# Side-chain swaps in an antibody against a cold-shock protein

Target, a cold-shock protein from Alphaproteobacteria: MALGTVKWFSTTKGYGFIRPDEGARDIFVHITALRRSGLAGLVEGERVEFELTQDSEGKASATSLRLLASAPQDKGAPDPSGD

Starting antibody Fv, with heavy chain (HC) and light chain (LC) each numbered sequentially: VH: EVQLQQSGTVLARPGASVKMSCEASGYTFTDYFIHWVKQRPGQGLEWIGAIFPEYDLTSYIQKFKGKAKLTAVTSTTSVYMELSSLTNEDSAVYYCTLEFFGDGLAYWGQGTLVTVSA VL: EIVLTQSPVTLSVTPGDSVSLSCRASRDLRDDLHWFQQTSHESPRLLIKYASTLESGIPSRFSGSGSGTDFTLSINSVETEDFGMYFCQQSGGGDYTFGGGTKLEIK

In silico complex, binder last:
């Protein structure tokens, strides 16, 4: 599993790229890989965990994507849970 | 072995439409964008747009929205570009080009010359 | 739209000279800037990808540098086959753009 930051993604264009934490090259992400991961899209700057998949022609792309920071980034006031 | 073979020279009149082809071979056609680039005589390169064949996903630079239309036919591994409402400004060589993601636009067709004259 | 401005427009040199060509971007591209050569009667040829990576088969006299908004293509000891047009191209956004080009011509 690899970590990275969304460079950009367009649901209209159907693809985007992730800047990996390690490595020199941006990683392609196709909208179908998002759909298979239960995601509708990505937003620039989001932190993601993903699996690198390399095809027979040497292209590296992202699969099995998961957002990392969405819940901790929503810092509302502490919820006074009421039982 | 990656090859992009483009259709031949087109002579057209103002106001007509032209449709040119780019036949791709030597790679998995549905997995990569084919890009299109315009070059008027003695001038620079101008990116038109790109198509991703699996879903016919297209992107165009604003100048070419409504002027160019990209389509793909998977069974013949071919991409087509239609130019409409031709003017003499459309007289140019048009290239198709391919990028394996992360490898740059390394593969180019030989170009299709379009000449628009009254 | 990301604008790429190349300078100079024309550069006249003698074979054996070393030269640098400039490409300036209207926004930060990190290293998403590529260089092409186009000699007469041929399709463009990729020289440098991602600012500084030499494409396979390209002579080592070509090199690229820069990041962000300022990029340079360098040719060490120009050879007669190098005369022609040079274009930068960006892939930093969803739409690609090319610079206007620099003509390298024999003095």
């Amino acid at each position: 599993m690899a970590l990275g930051t969304v460079k950009w993604f367009s649901t209209t264009k159907g693809y985007g790229f992730i800047r990996p934490d390690e490595g020199a090259r941006d990683i392609f992400v196709h909208i179908t890989a998002l759909r298979r991961s239960g995601l509708a899209g990505l937003v620039e700057g989001e932190r993601v965990e993903f699996e690198l998949t390399q095809d027979s022609e040497g292209k590296a792309s992202a699969t099995s994507l998961r957002l990392l920071a969405s819940a901790p980034q929503d810092k509302g006031a502490p919820d006074p849970s009421g039982d | 072995e990656v090859q992009l073979q483009q259709s031949g020279t087109v002579l057209a009149r103002p106001g007509a439409s032209v449709k040119m082809s780019c036949e791709a071979s030597g790679y998995t056609f549905t997995d990569y964008f084919i890009h299109w680039v315009k070059q008027r005589p003695g001038q620079g390169l101008e990116w038109i747009g790109a198509i991703f064949p699996e879903y016919d996903l297209t992107s165009y630079i604003q100048k070419f929205k409504g002027k160019a239309k990209l389509t793909a036919v998977t069974s013949t591994t071919s991409v087509y570009m239609e130019l409409s409402s031709l003017t003499n400004e459309d007289s140019a060589v048009y290239y198709c080009t391919l990028e394996f993601f992360g490898d740059g636009l390394a593969y180019w067709g030989q170009g299709t010359l379009v000449t628009v004259s009254a | 739209e990301i604008v790429l401005t190349q300078s100079p427009v024309t550069l006249s040199v003698t074979p054996g000279d070393s030269v640098s060509l400039s490409c300036r971007a209207s926004r930060d591209l990190r290293d998403d800037l590529h260089w092409f050569q186009q000699t007469s009667h041929e399709s463009p040829r990729l020289l440098i990808k991602y600012a500084s990576t030499l494409e396979s088969g390209i002579p080592s006299r070509f090199s690229g540098s820069g990041s962000g908004t300022d990029f340079t293509l360098s040719i060490n000891s120009v050879e007669t086959e190098d005369f022609g047009m040079y274009f930068c191209q960006q892939s930093g956004g969803g739409d690609y753009t090319f610079g206007g080009g620099t003509k390298l011509e024999i003095k």

All structures and outcomes here were predicted rather than measured, and real binding may differ.

Design 1. LC G92A+G94P replaced two CDR-L3 glycines in the starting antibody. LC Gly92 had grazed target Lys7 and Trp8, and LC Gly94 target Trp8, Lys13 and Tyr15. Computed binding went up, making this the running best. LC Ala92 remained peripheral, while LC Pro94 settled against target Trp8 and Lys13. Proline offers a nonpolar ring and both swaps restrict the backbone, so a firmer, better-fitting loop may have been responsible.

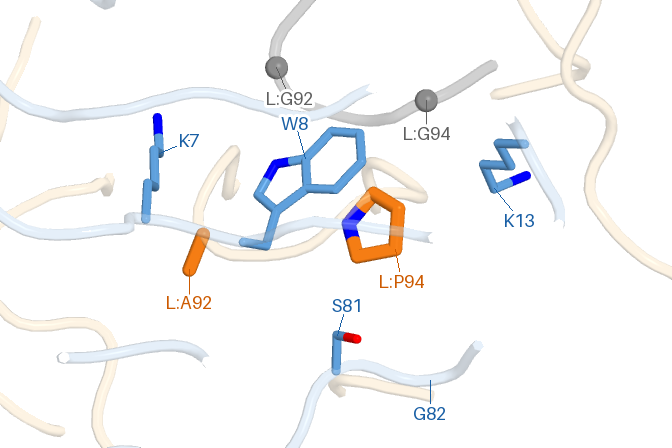
LC G92A+G94P near target Lys7, Trp8 and Lys13, with old side chains gray, new ones orange and target residues blue. Dashes in these pictures mark polar contacts in a single prediction; the text counts only contacts that most of the models share.

Design 2. HC L57Q+LC D95E altered a CDR-H2 leucine lying against target Tyr15, Phe28 and His30, and a CDR-L3 aspartate salt-bridged to target Lys13. The modelled interface deteriorated, and both swaps were dropped. HC Gln57 hydrogen-bonded to target His30 and the Lys13 backbone but left Tyr15 and Phe28, while LC Glu95 lost the bridge. The new bonds apparently did not repay those losses.

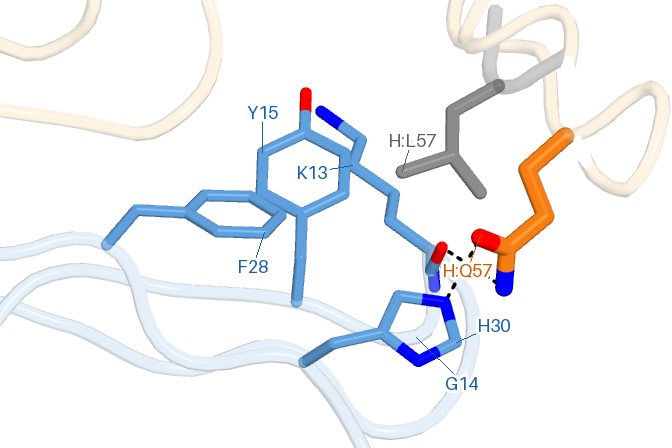
HC L57Q with target Lys13, Tyr15, Phe28 and His30.

Design 3. LC D28A+G93L changed a CDR-L1 aspartate with no lasting target contact and a CDR-L3 glycine that brushed target Trp8. This was a poorer predicted binder and was set aside. Neither new side chain added contact, and the antibody shifted, breaking the salt bridge from HC Glu54 to target Lys59. The loop may have accommodated leucine poorly, though that swap was not tested alone.

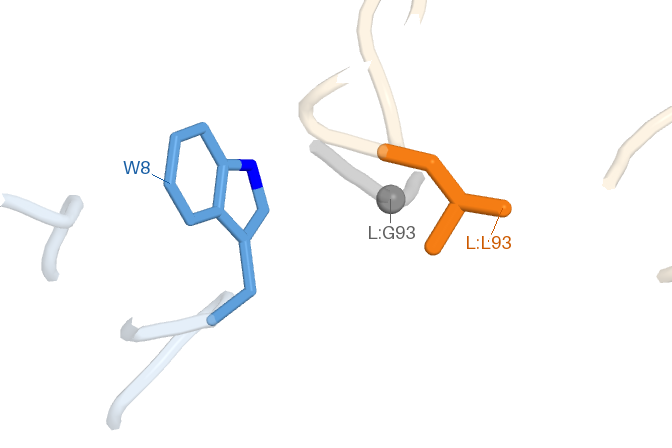
LC G93L beside target Trp8.

Design 4. HC F52I replaced a CDR-H2 ring resting on target Phe28 with a smaller, branched side chain. The swap was predicted to boost binding and joined the running best. HC Ile52 only skimmed target Phe28, and HC Leu57 lost its contact with that ring, so the contacts did not explain the gain. Isoleucine may simply have been easier to fit beside the target's aromatic residues.

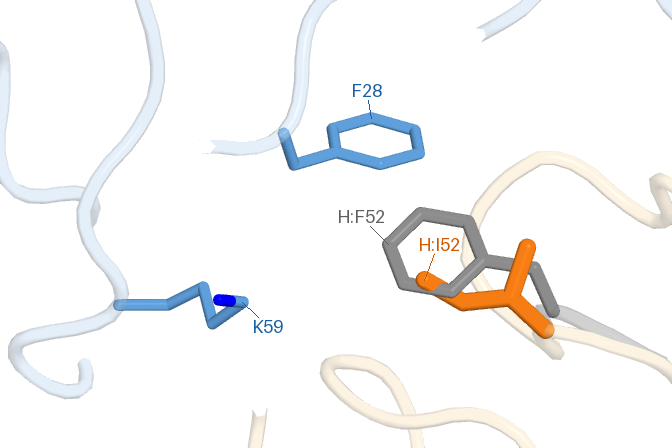
HC F52I with target Phe28 and Lys59.

Design 5. HC Y55Q+LC R30Y+G93F changed a CDR-H2 tyrosine lying against target Phe28 and His30, a CDR-L1 arginine near the similarly charged target Arg19, and the glycine beside target Trp8. Computed binding went down sharply, and the design was discarded. The antibody could not be placed reliably on the target, leaving no contacts to interpret and no way to single out a swap.

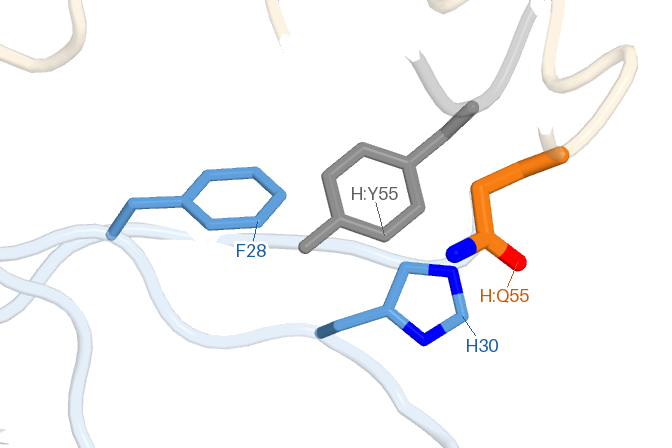
HC Y55Q with target Phe28 and His30.

Design 6. HC F33Y+G102Y altered a CDR-H1 phenylalanine touching target Tyr15 and Phe28, and a CDR-H3 glycine at the edge of target Arg25 and Asp26. The pair was predicted to diminish binding greatly and was not kept. HC Tyr102 reached target Phe17, but HC Tyr33 lost target Phe28, and HC Thr28 lost a hydrogen bond to target Glu57. Added bulk may have crowded the center of the interface.

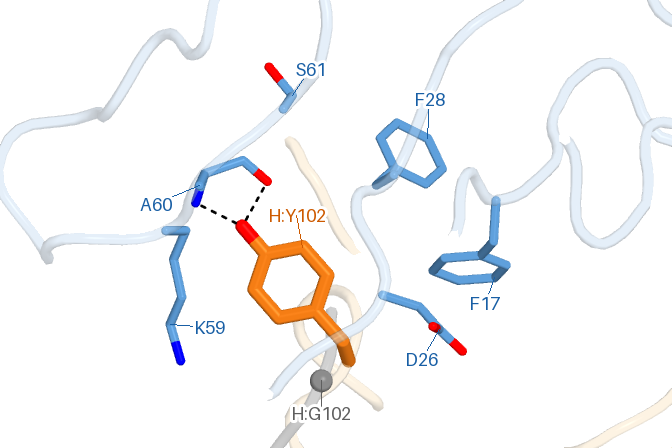
HC G102Y near target Phe17, Asp26 and Phe28, with the old binder superimposed on the new pose.

Design 7. HC Y55N alone replaced the tyrosine lying against target Phe28 and His30. The antibody was predicted to bind more weakly, so tyrosine stayed. HC Asn55 made only glancing contact with target His30 and none with Phe28. A short polar amide probably could not cover the surface that the ring had covered.

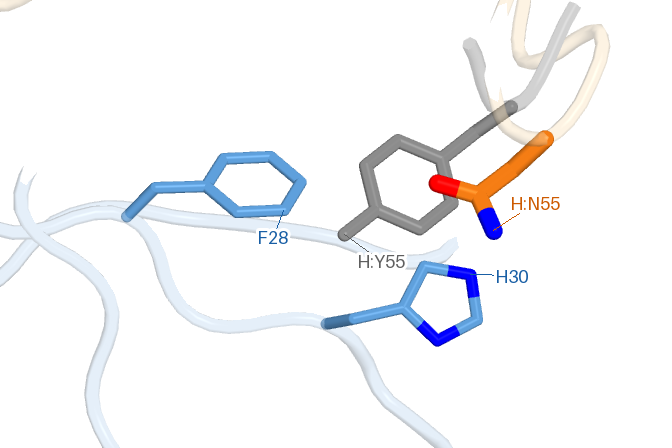
HC Y55N with target Phe28 and His30.

Design 8. HC D31G+D56G+L105S made a swap in each HC loop. HC Asp31 had touched target Lys59 but sat near the negative target Asp55, while HC Asp56 and Leu105 had no persistent target contact. The modelled interface improved, and all three swaps entered the running best. None of the new residues held a contact. Instead the antibody repositioned, bringing HC Ile52 onto target Tyr15, and HC Glu54 and Tyr55 against target Lys59. Relief of charge repulsion or greater loop freedom may have helped, but the contributions were not separated.

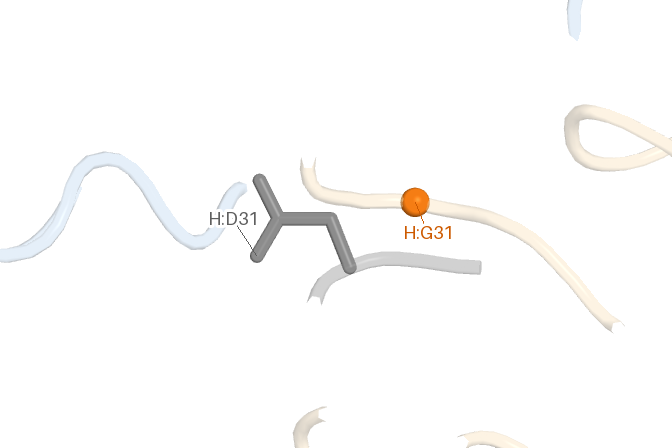
HC D31G, with the old binder superimposed on the new pose and no target residue close enough to draw.

Design 9. HC Y55D+LC G93L replaced the tyrosine, now against target Phe28 and Lys59, and the glycine beside target Trp8. The result was a much poorer predicted binder and was rejected. HC Asp55 hydrogen-bonded to target His30 instead, LC Leu93 added no contact, and the antibody moved, pulling HC Leu57 off target Phe28. Losing the ring was a plausible cause, although LC G93L may also have contributed.

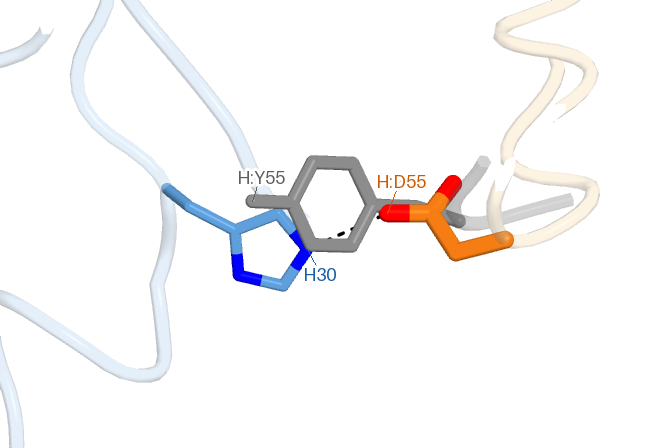
HC Y55D near target His30, with the old binder superimposed on the new pose.

Design 10. HC F101Y+LC D31E+Y50H made three conservative swaps. HC Phe101, in CDR-H3, had lain against target Phe17, Asp26 and Phe28, sharing a backbone hydrogen bond with Asp26. LC Asp31 had been salt-bridged to target Arg19, which LC Tyr50 also touched. Computed binding was essentially unchanged, and the running best stood. HC Tyr101 preserved the phenylalanine's contacts, whereas LC Glu31 and His50 both left target Arg19, and LC Arg30 lost its bridge to target Glu44. These outer contacts therefore seemed dispensable.

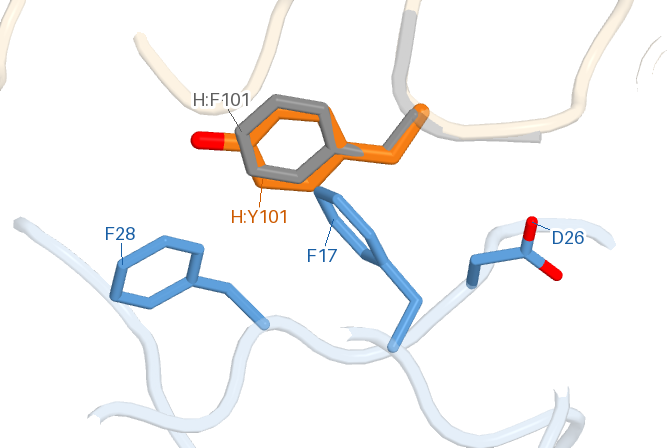
HC F101Y with target Phe17, Asp26 and Phe28.

Design 11. HC D103S+LC D31L+Y50W replaced a CDR-H3 aspartate salt-bridged to target Arg25 and the same two LC partners of target Arg19. Computed binding went down, and none of the swaps was kept. Both bridges vanished, as did that from LC Arg30 to target Glu44, and LC Trp50 only grazed target Ala24. Design 10 had tolerated similar LC losses, so the cost may have come from the new hydrophobic bulk or the further loss at target Arg25.

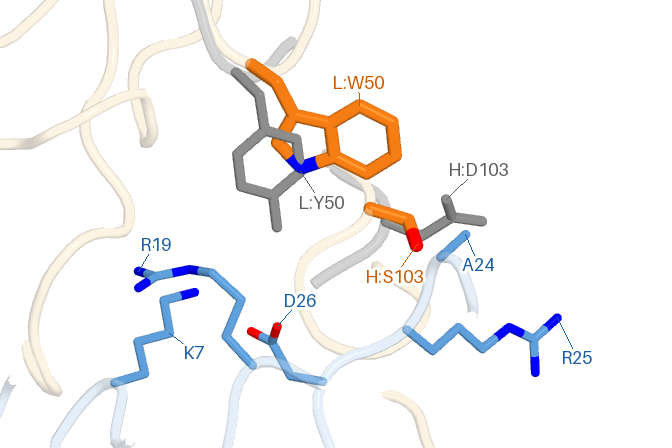
LC Y50W+HC D103S near target Arg19, Ala24 and Arg25.

Design 12. HC L57T shortened the leucine that lay across target Tyr15 and Phe28. The swap was predicted to diminish binding, and leucine was retained. HC Thr57 kept only target Tyr15, and the antibody slid, separating HC Glu54 and Tyr55 from target Lys59. Together with design 2, this suggested that the position needed enough nonpolar reach to meet both rings.

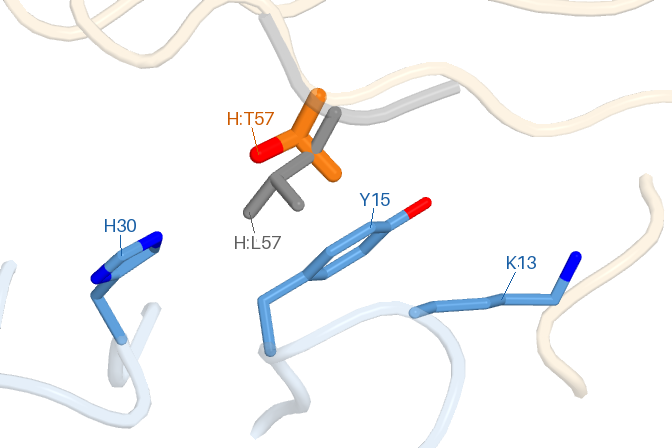
HC L57T near target Lys13, Tyr15 and His30, with the old binder superimposed on the new pose.

Design 13. HC I52F+LC A92G+P94G restored three starting residues. HC Ile52 by now touched target Tyr15, Phe17 and Phe28, LC Ala92 grazed target Lys7 and Trp8, and LC Pro94 rested against target Trp8 and Lys13. The modelled interface deteriorated severely, and the reversions were dropped. In a shifted pose, HC Phe52 met only target Phe28 and LC Gly94 retained little contact. The lost nonpolar fit was the likely cause, consistent with designs 1 and 4.

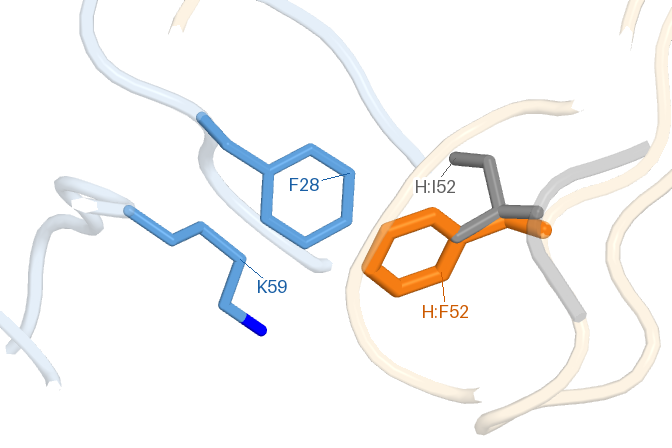
HC I52F near target Phe28 and Lys59, with the old binder superimposed on the new pose.

Design 14. HC Y55F+F101Y removed a hydroxyl from the ring against target Phe28 and Lys59, and added one to the ring against target Phe17, Asp26 and Phe28. This design was predicted to bind far more weakly and was discarded. HC Phe55 traded target Lys59 for His30, and HC Tyr101 lost target Asp26, including the backbone bond. Because HC F101Y had been tolerated in design 10, the missing hydroxyl or the combination seemed the likelier cause.

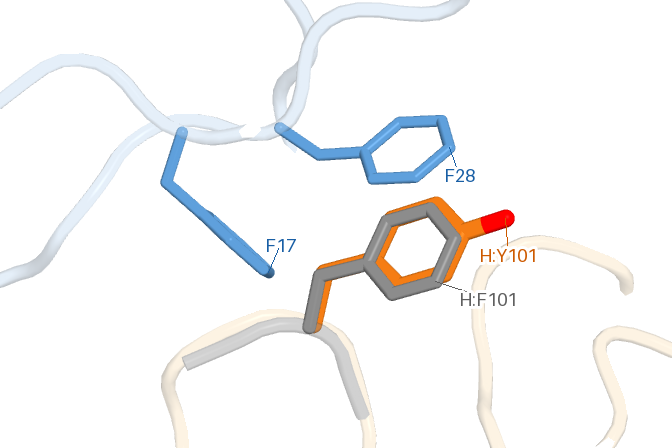
HC F101Y near target Phe17 and Phe28, with the old binder superimposed on the new pose.

Design 15. LC P94Y replaced the proline resting against target Trp8 and Lys13. Computed binding went down steeply, so proline remained. LC Tyr94 kept both partners, reached target Phe9, Ser10, Pro80 and Ser81, and hydrogen-bonded to the Phe9 backbone. However, the antibody was displaced, and CDR-H2 lost contacts with target Lys59 and Phe28. A richer local patch apparently came at the expense of the overall fit.

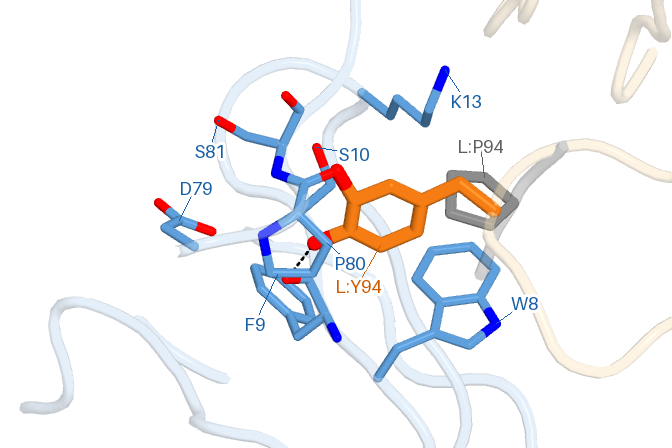
LC P94Y among target Trp8, Phe9, Ser10, Lys13, Pro80 and Ser81.

Design 16. HC D103S alone replaced the aspartate salt-bridged to target Arg25. Predicted binding held about level, and the swap was not adopted. HC Ser103 merely brushed target Ala24 and Arg25. The bridge thus seemed to contribute little, perhaps because water competed for both charges, which pointed to the LC swaps or the combination in design 11.

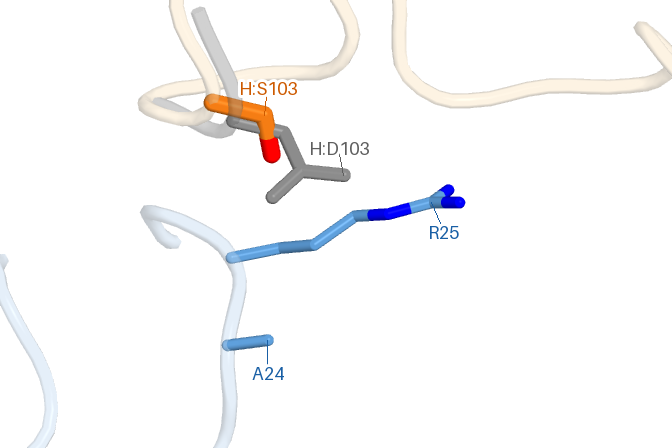
HC D103S with target Ala24 and Arg25.

Design 17. LC R30Y+A92G changed the arginine now salt-bridged to target Glu44 and the alanine bordering target Lys7 and Trp8. A poorer predicted binder resulted, leaving the running best in place. LC Tyr30 moved onto target Arg19, LC Gly92 stayed peripheral, and the antibody shifted, again loosening CDR-H2 from target Lys59 and Phe28. Since design 10 had also lost the target Glu44 bridge, that displacement was the more plausible explanation.

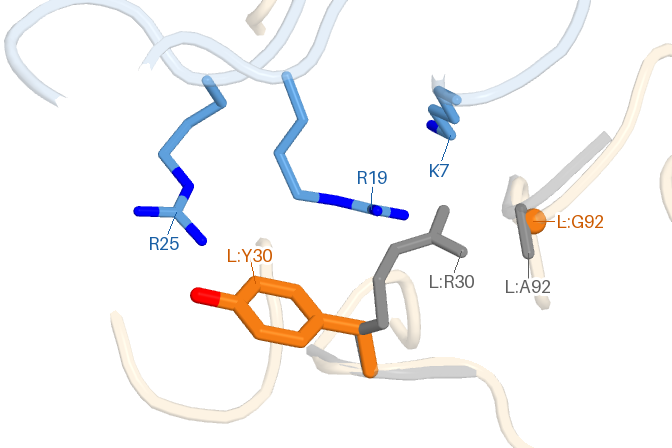
LC R30Y+A92G near target Lys7, Arg19 and Arg25, with the old binder superimposed on the new pose.

Design 18. HC Y55L+LC D32T replaced the tyrosine against target Phe28 and Lys59 and a CDR-L1 aspartate salt-bridged to target Arg19. The modelled interface deteriorated, and neither swap was kept. HC Leu55 retained both partners, LC Thr32 turned to target Lys7, and LC Tyr50 gained hydrogen bonds to target Lys7 and Asp26. The bridges from LC Asp32 and Arg30 were lost. Either weaker charge pairing or the missing ring could have accounted for the decline.

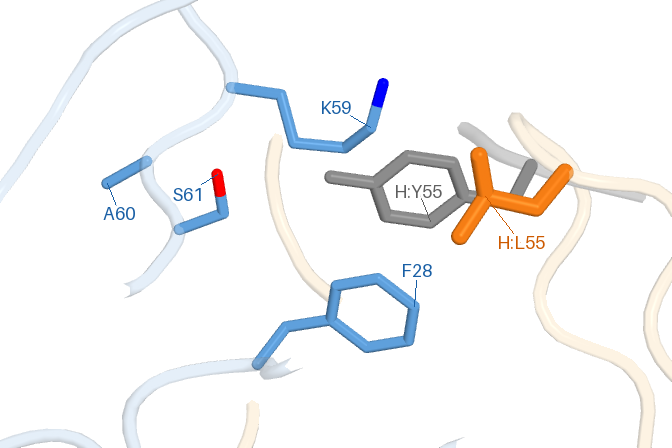
HC Y55L with target Phe28, Lys59, Ala60 and Ser61.

Design 8 was the best overall, carrying HC D31G+F52I+D56G+L105S and LC G92A+G94P. It had a confidently modelled interface and was predicted to bind far more tightly than the starting antibody.

Final sequence: VH: EVQLQQSGTVLARPGASVKMSCEASGYTFTGYFIHWVKQRPGQGLEWIGAIIPEYGLTSYIQKFKGKAKLTAVTSTTSVYMELSSLTNEDSAVYYCTLEFFGDGSAYWGQGTLVTVSA VL: EIVLTQSPVTLSVTPGDSVSLSCRASRDLRDDLHWFQQTSHESPRLLIKYASTLESGIPSRFSGSGSGTDFTLSINSVETEDFGMYFCQQSAGPDYTFGGGTKLEIK

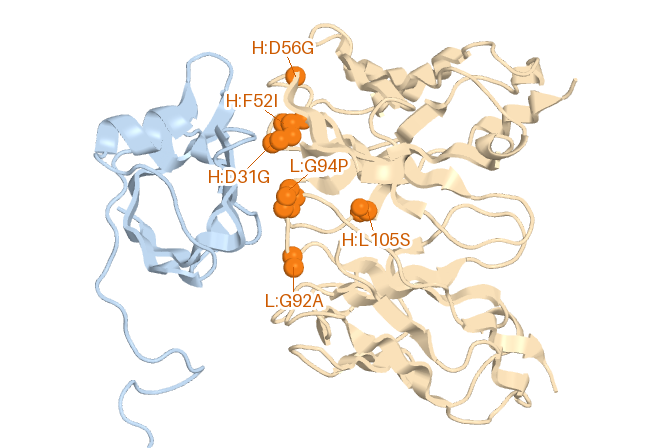
The final complex, with the target pale blue, the binder pale orange and side chains that differ from the start shown as orange spheres.

The predictions favored close nonpolar coverage of target Tyr15, Phe17 and Phe28, the aromatic face of its strands. This came from medium-sized aliphatic side chains at HC Ile52 and Leu57 and from rings at HC Phe33 and Phe101, the last also bonding to the target Asp26 backbone. Tyrosine was preferred at HC position 55, against target Phe28 and Lys59; every design replacing it fared worse, although only asparagine was tested alone. Target Trp8 and Lys13 suited the compact, rigid LC Pro94, with alanine and glycine retained just before it.

Salt bridges to target Arg19, Arg25 and Glu44 ringed this core, but several could be lost with little predicted cost. The predictions argued against short or polar replacements at HC positions 55 and 57, and against added bulk at LC position 94 and possibly at LC position 93 and HC position 102. New local contacts generally did not pay when they drew CDR-H2 away from target Phe28 and Lys59.